The target is a bacterial DUF1844 domain-containing protein: MTESSTPSDADHAASGDLPVTFAHFVVSLGSSALVHLGEVADPSTGKVEKNLPLARNTIDVLSVLKEKTAGNLDDDETRLLDALLFDLRQKYIAASAS

The starting design is a minibinder of 81 residues: SKEKEAVRESIIRLFLKVASDDLASRVRSIERKEKYVKENPNDENIEERIAQIKKDKIALALIAAIYKKMYDRLKEALANQ

Modelled complex:
């Protein structure tokens, strides 16, 4: 029998050398939200562009993750996610108020 | 208070570990590609491989800038609690 029942480095190699942790995942989503808020250049295009609908959708993904992971995160993970959401929500509101 | 500062510091340390691990992984990938190009100068796709290394370096710089921005905003967000 082959030993293919567990995740392997080959499954993660499509996205890099690192296994995905919750903190890596939420930081990645937070960076995407900053790109869509027009705060930083998109690393894949080098361009700075606002896409507020997509920024909102990305922030909403983080909100769903907070709801679905309630009771299953350690203190550092919880507080990191909360701090990212707080900052991103404030920036989204400011960006959409004009 | 000292407890609130310790909590802020722990959260920032988690973020910085995530950012530094990702940047280090990207640097290692670039170094592997640079080593291959140096060792295989007659590879038929050599110019395409060199061009990809240049793109990877630009992306690395932009990603580092994103992490810098996130760091500053995270510190600000935590200081307001």
């Amino acid at each position: 029998m082959t030993e293919s029942s567990t995740p392997s480095d080959a499954d993660h190699a499509a996205s890099g050398d690192l296994p995905v942790t919750f903190a890596h995942f939420v930081v990645s989503l937070g960076s995407s939200a900053l790109v869509h808020l027009g705060e930083v250049a998109d690393p894949s295009t080098g361009k700075v562009e606002k896409n507020l609908p997509l920024a909102r959708n990305t922030i909403d993904v983080l909100s769903v993750l907070k709801e679905k992971t309630a009771g299953n995160l350690d203190d550092d993970e919880t507080r990191l996610l909360d701090a990212l959401l707080f900052d991103l929500r404030q920036k989204y509101i400011a960006a959409s108020a004009s | 208070s000292k407890e609130k500062e310790a909590v802020r510091e722990s959260i920032i340390r988690l973020f910085l570990k995530v950012a530094s691990d990702d940047l280090a992984s990207r640097v290692r990938s670039i170094e592997r590609k640079e080593k291959y190009v140096k060792e295989n100068p007659n590879d038929e796709n050599i110019e395409e491989r060199i061009a990809q290394i240049k793109k990877d370096k630009i992306a690395l710089a932009l990603i580092a800038a994103i992490y810098k921005k996130m760091y500053d905003r995270l510190k600000e967000a935590l200081a307001n609690q």

The site is mostly helical. Target residues A23, V27, L34, L80 and A83 form a nonpolar surface, bordered by H24, the charged D76, R79, D87 and K91, and a loop carrying E39, V40 and P43. The binder lays two helices against it.

All structures and outcomes here are computed predictions, untested by experiment. Each round edits the best design so far, called the reference, and is compared with it.

## Round 1: position 7

Q: What does V to E at position 7, in the binder's first helix, do?

A: It makes a better predicted binder. The valine rests against target R79, whereas the glutamate forms a salt bridge with it. A negative charge probably suits this arginine better than a small nonpolar group does. The edit is carried forward.

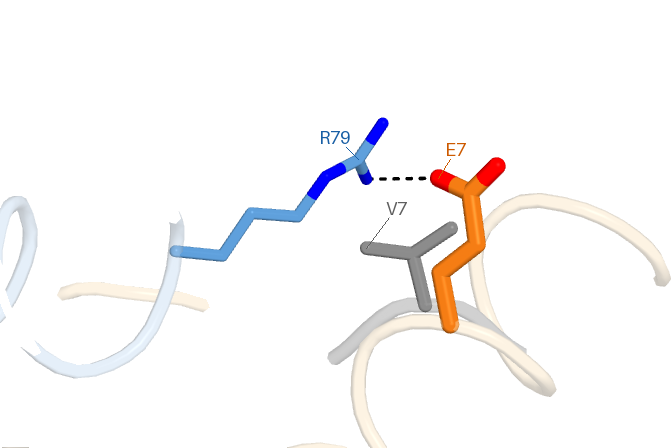
V to E at position 7 beside target R79, with the old side chain gray, the new one orange and the target blue. Here and below, any dashes link polar atoms that lie close in one sampled model; the text counts only contacts that most of the models share.

## Round 2: positions 14, 22 and 33

Q: How do L to F at position 14, D to N at position 22 and K to M at position 33 fare together?

A: The design ranks far worse, and these first-helix edits are dropped. F14 keeps the leucine's contacts with target A23, D76 and L80 and adds E77. Position 22 still touches target L18, and position 33 has no lasting partner either way. Elsewhere, binder E7 gains packing against target R79, but S10 loses its hydrogen bond to target D76, I11 its contact with target L80, and R73 its salt bridge to target E39. The bulky ring may disturb the fit, or the charge at position 22 may matter.

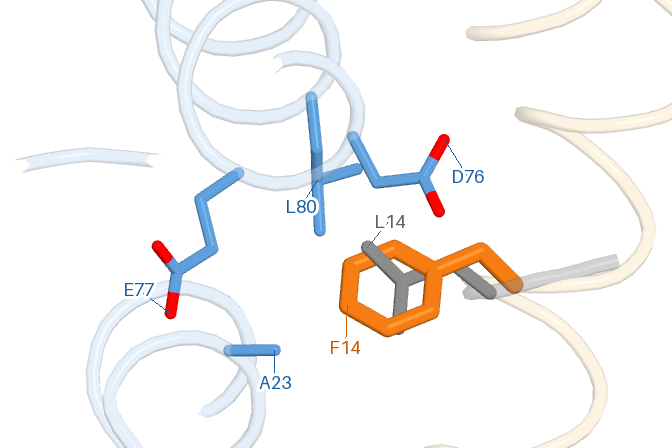
L to F at position 14, with target A23, D76, E77 and L80.

## Round 3: position 11

Q: What follows from I to T at position 11, in the first helix?

A: The modelled interface improves, and T11 joins the reference. Threonine keeps the isoleucine's packing against target R79 and L80 and adds hydrogen bonds to target D76, including one through the backbone. Binder E7 and A77 also settle against target R79 and A83, respectively. The smaller side chain may let the helices sit closer.

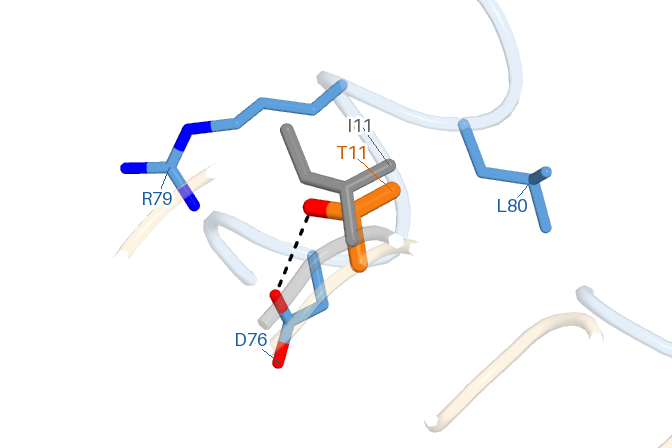
I to T at position 11, with target D76, R79 and L80.

## Round 4: position 78

Q: What about L to M at position 78, near the end of the second helix?

A: The design ranks about the same, so L78 stays. Leucine touches target R79 and A83, while the more flexible methionine touches only A83. The contact with the arginine appears to contribute little.

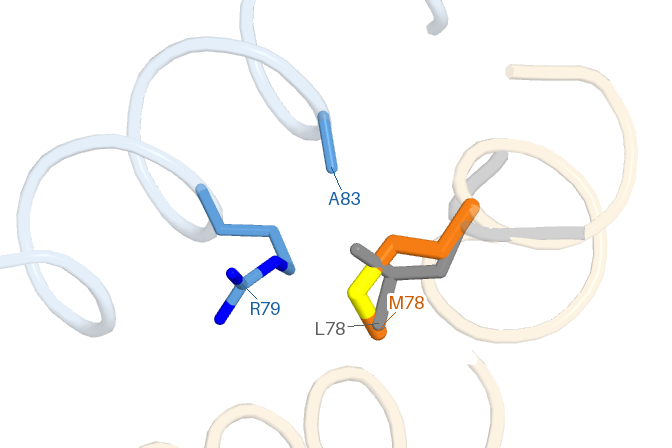
L to M at position 78, with target R79 and A83.

## Round 5: position 69

Q: How does K to R at position 69, in the second helix, compare?

A: It gives an equally good predicted binder and is not kept. Both side chains form a salt bridge with target E39 and a hydrogen bond to its backbone. Arginine also leans on target V40, and binder D22 gains a hydrogen bond to target H12, without evident benefit. Either positive residue seems to satisfy the loop's glutamate.

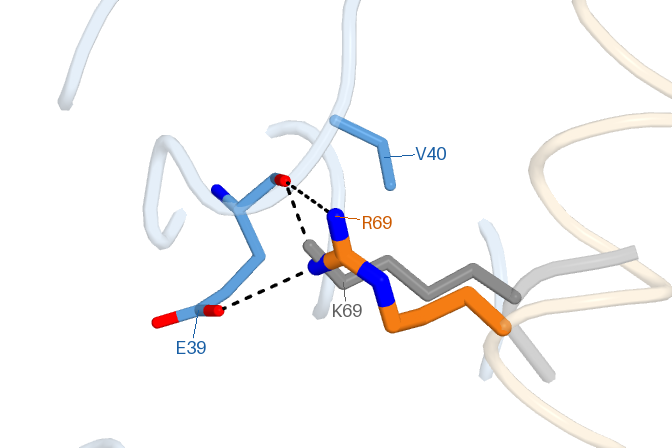
K to R at position 69, with target E39 and V40.

## Round 6: position 18

Q: What happens with V to H at position 18, in the first helix?

A: The modelled interface deteriorates sharply, and V18 stays. Valine nestles against target A23, H24 and V27. Histidine makes a hydrogen bond to target H24 and still meets V27, but loses A23. A larger, polar ring is probably a poor fit for this snug, largely nonpolar spot.

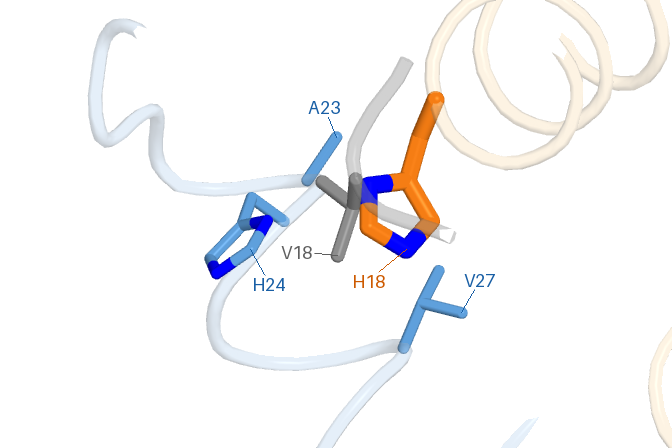
V to H at position 18, with target A23, H24 and V27.

## Round 7: position 70

Q: What is the effect of M to D at position 70, in the second helix?

A: The variant is a far poorer predicted binder and is discarded. Methionine lies across target V27, G30, S31 and L34. With aspartate, the binder cannot be placed reliably, so its contacts are unknown. A likely cause is the cost of burying a short, charged side chain on a mostly nonpolar surface.

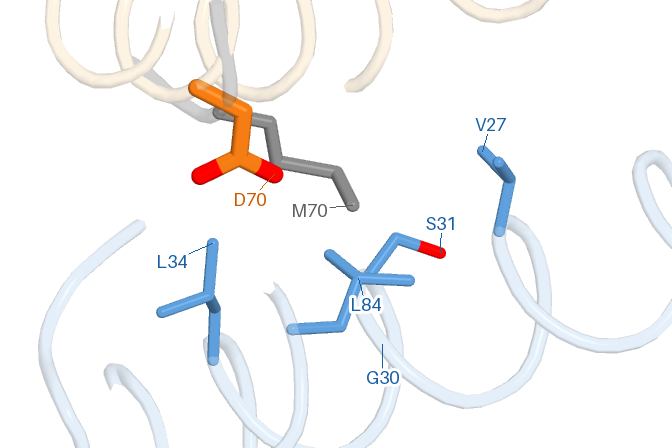
M to D at position 70, laid onto the reference's pose, with target V27, G30, S31, L34 and L84.

## Round 8: position 21

Q: What comes of D to K at position 21, in the first helix?

A: The ranking is essentially unchanged, and the reference stands. Aspartate touches target H24 and forms a hydrogen bond with it, while lysine finds no stable partner. Binder S25 also loses contact with target L18. These interactions seem dispensable, since even a reversed charge is tolerated.

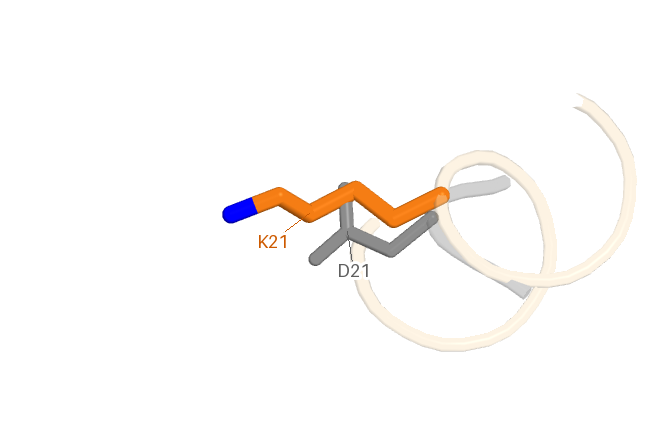
D to K at position 21, with the old binder laid onto the new pose and no target residue near enough to draw.

## Round 9: positions 17, 25 and 28

Q: What do K to R at position 17, S to Q at position 25 and R to H at position 28 do to the first helix's contacts?

A: The design ranks level with the reference, and none is kept. Position 17 has no regular target contact in either form. Q25 retains the serine's contact with target L18 and adds D17, and H28 reaches target G16, where arginine has no settled contact. Extra touches on this loop appear to be worth little.

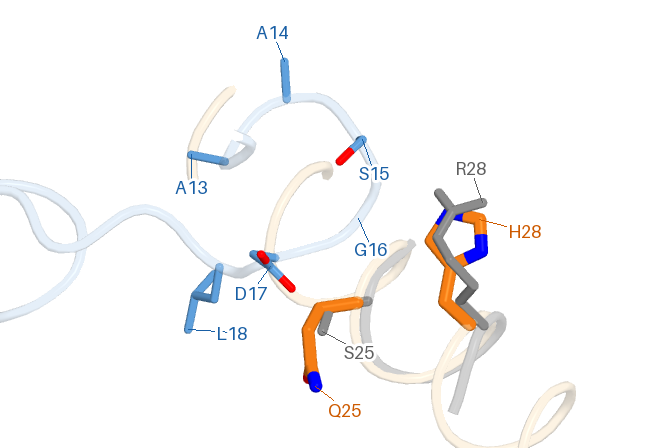
S to Q at position 25 and R to H at position 28, with target A13 through L18.

## Round 10: position 11

Q: How does the design respond to T to V at position 11?

A: It is a comparable predicted binder, and T11 stays. Valine has nearly the shape of threonine and keeps the packing against target R79 and L80, but loses the hydrogen bonds to target D76. This suggests that the gain over isoleucine in round 3 owes more to size than to hydrogen bonding.

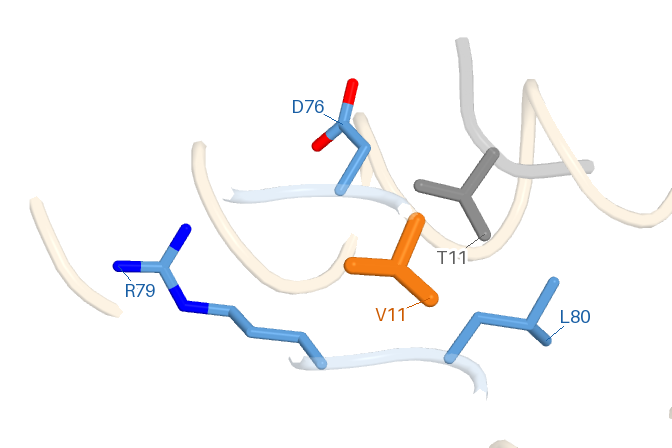
T to V at position 11, with target D76, R79 and L80.

## Round 11: position 59

Q: What does A to S at position 59, in the second helix, bring?

A: The modelled interface holds level, and the edit is left behind. Both small residues touch target P43, and the added hydroxyl gains no hydrogen bond to the target. Binder S25 loses its contact with target L18, again at no apparent cost.

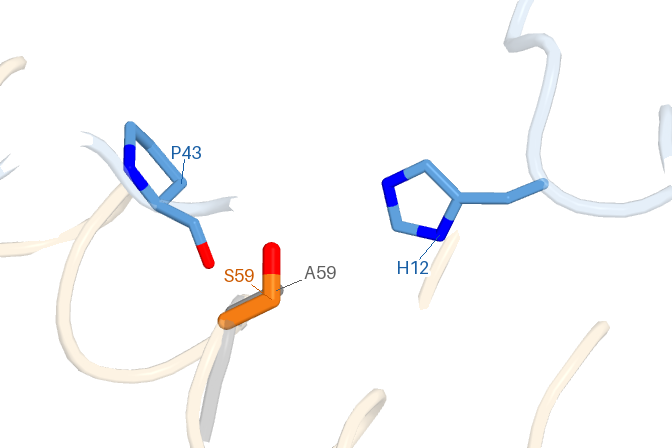
A to S at position 59, with the old binder laid onto the new pose, beside target H12 and P43.

## Round 12: position 63

Q: And I to F at position 63, one turn further along?

A: The two designs rank alike, so I63 remains. Isoleucine and phenylalanine both lie against target P43. There seems to be room for an aromatic ring beside this loop, but it picks up no new partner.

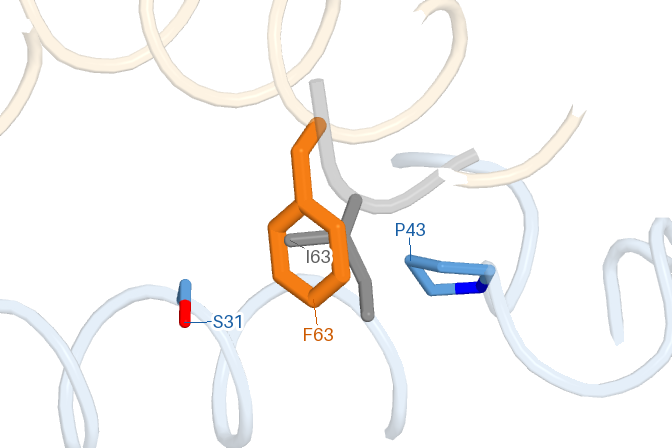
I to F at position 63, with target S31 and P43.

## Round 13: position 28

Q: Where does R to L at position 28 leave the design?

A: It is neither a better nor a poorer predicted binder, and R28 stays. Leucine touches target G16, whereas the arginine has no consistent contact. A loop glycine offers little surface to bury, which may explain the indifference.

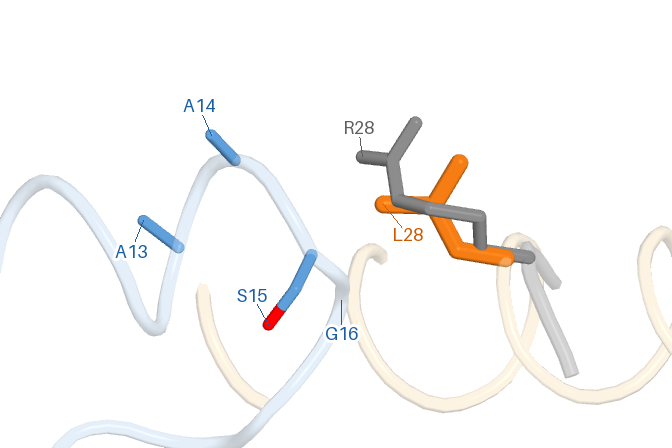
R to L at position 28, with target A13, A14, S15 and G16.

## Round 14: positions 59, 73 and 78

Q: What results from A to L at position 59, R to L at position 73 and L to F at position 78?

A: The design ranks worse, and these second-helix edits are set aside. L59 still meets target P43, and F78 keeps target A83 but loses R79. L73 touches target L34 and D87, giving up the arginine's salt bridges to target E39 and D87. Elsewhere, binder T11 gains a hydrogen bond to target R79 and M70 reaches target L84, while L62 leaves target A41 and K69 loses its hydrogen bond to the backbone of target E39. The lost salt bridges are a plausible cause, though no edit is tested alone.

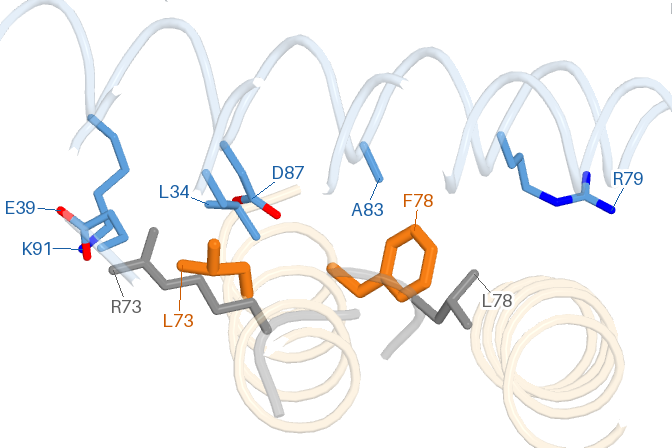
R to L at position 73 and L to F at position 78, with target L34, E39, R79, A83, D87 and K91.

## Round 15: positions 28, 69 and 74

Q: How do R to A at position 28, K to M at position 69 and L to Y at position 74 turn out?

A: They make a far poorer predicted binder and are dropped. Position 28 remains without a steady partner. M69 touches target V40 but loses the lysine's salt bridge and hydrogen bond to target E39. Y74 meets target L80 and A83 as leucine does, yet binder M70 comes away from target V27 and A77 from target A83. The missing charge, a bulky tyrosine propping the second helix away, or both could be responsible.

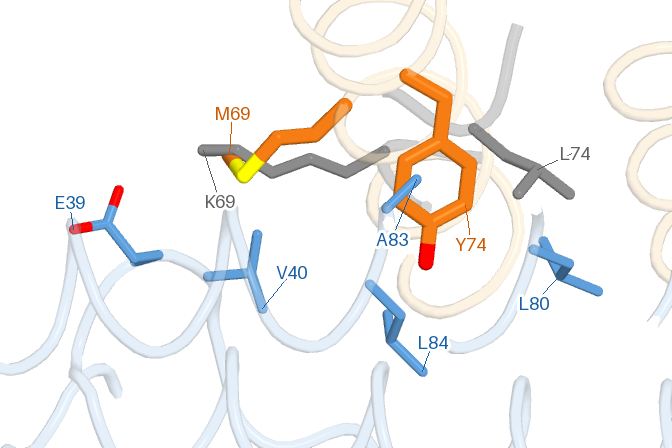
L to Y at position 74 and K to M at position 69, with target E39, V40, L80, A83 and L84.

## Round 16: positions 14, 21 and 73

Q: What about L to K at position 14, D to W at position 21 and R to Q at position 73?

A: The modelled interface deteriorates, so the reference is unchanged. K14 keeps target A23 and D76 and forms a salt bridge with D74, but loses the leucine's packing against E77 and L80. W21 trades a hydrogen bond to target H24 for contact with target L18 and P19. Q73 stays against target D87 and K91 without the arginine's salt bridges. The losses at positions 14 and 73 may outweigh the new contacts, but their shares cannot be separated.

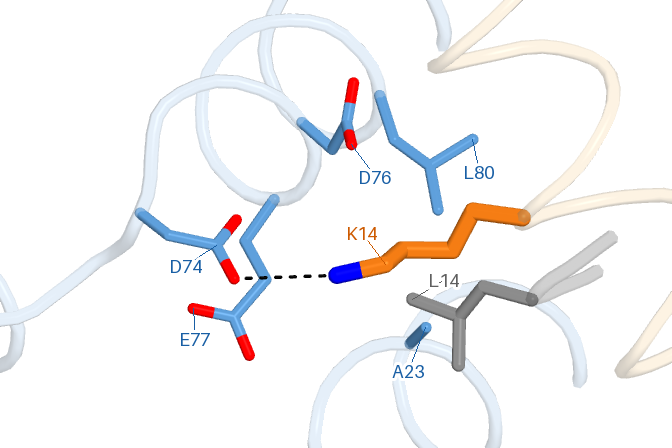
L to K at position 14, with target A23, D74, D76, E77 and L80.

## Round 17: positions 21, 22 and 77

Q: What happens with D to K at position 21, D to T at position 22 and A to S at position 77?

A: The variant ranks far worse and is not kept. The binder shifts on the target. K21 loses the hydrogen bond to target H24, position 22 goes from grazing target L18 to grazing H24, and S77 loses the alanine's contact with target A83. Because K21 alone is neutral in round 8, suspicion falls on the other edits or the combination. These light contacts do not explain so large a fall.

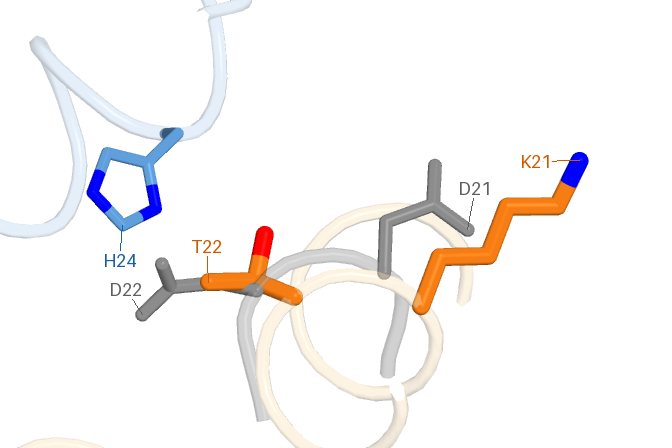
D to K at position 21 and D to T at position 22, with the old binder laid onto the new pose, beside target H24.

## Round 18: positions 21, 59 and 77

Q: How do D to E at position 21, A to T at position 59 and A to I at position 77 fare together?

A: The result is a better predicted binder, and all three enter the reference. E21 preserves the hydrogen bond to target H24. T59 forms a hydrogen bond to the backbone of target P43, which alanine only touches, and I77 extends beyond target A83 to F86 and D87. Binder R73 gains a hydrogen bond to target Q90 and stops packing against K91, while binder L62 and L78 lose target A41 and A83, respectively. Broader nonpolar coverage and the new hydrogen bonds may both help, but no single edit can be credited.

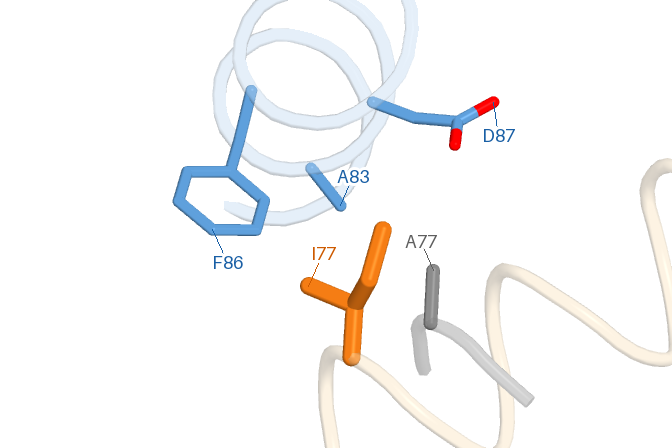
A to I at position 77, with target A83, F86 and D87.

## Round 19: positions 21, 22 and 73

Q: What follows from E to K at position 21, D to V at position 22 and R to K at position 73?

A: The modelled interface deteriorates severely, and the edits are discarded. In the reference, E21 forms a hydrogen bond with target H24, D22 touches target L18, and R73 engages target D87 and Q90. The variant's placement is too uncertain to read contacts from. Lysine may not reproduce the arginine's bonding, and removing neighbouring negative charges may also matter.

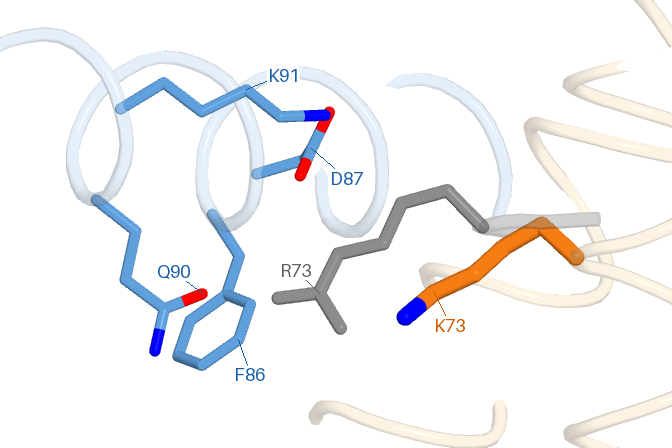
R to K at position 73, laid onto the reference's pose, with target F86, D87, Q90 and K91.

## The resulting design

The best design is the one from round 18, which ranks far better than the start and has a confidently predicted interface. It carries E7, T11, E21, T59 and I77.

Its sequence is: SKEKEAERESTIRLFLKVASEDLASRVRSIERKEKYVKENPNDENIEERIAQIKKDKITLALIAAIYKKMYDRLKEILANQ

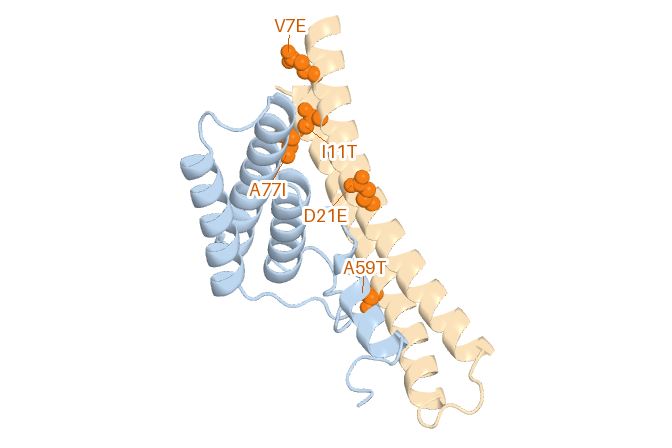
The whole final complex, with the target pale blue, the binder pale orange and the side chains that differ from the start as orange spheres.

## What this target wants from a binder

The predictions favor a closely fitted nonpolar core. Binder L14, F15 and V18 cover the surface around target A23, V27 and L80, while M70 lies over target G30, S31 and L34, and L74 over target L80, A83 and L84. Binder L62, I63 and I66 meet the loop at target P43. Position 11 does better with a small branched residue, threonine or valine, than with isoleucine.

Around that core, they favor complementary charges: glutamate at position 7 for target R79, lysine or arginine at 69 for target E39, and probably arginine at 73 for target D87. Binder E21, T59 and I77 are favored as a set.

The clearest things to avoid are histidine at position 18 and aspartate at 70. Replacing binder L14, D22 or R73, or combining M69 with Y74, also accompanies poorer predicted binding, though only in grouped edits. Every design that replaces D22 ranks far worse, despite its slight contact with the target. Added contacts from binder positions 25 and 28, or a larger ring at 63, bring no predicted gain.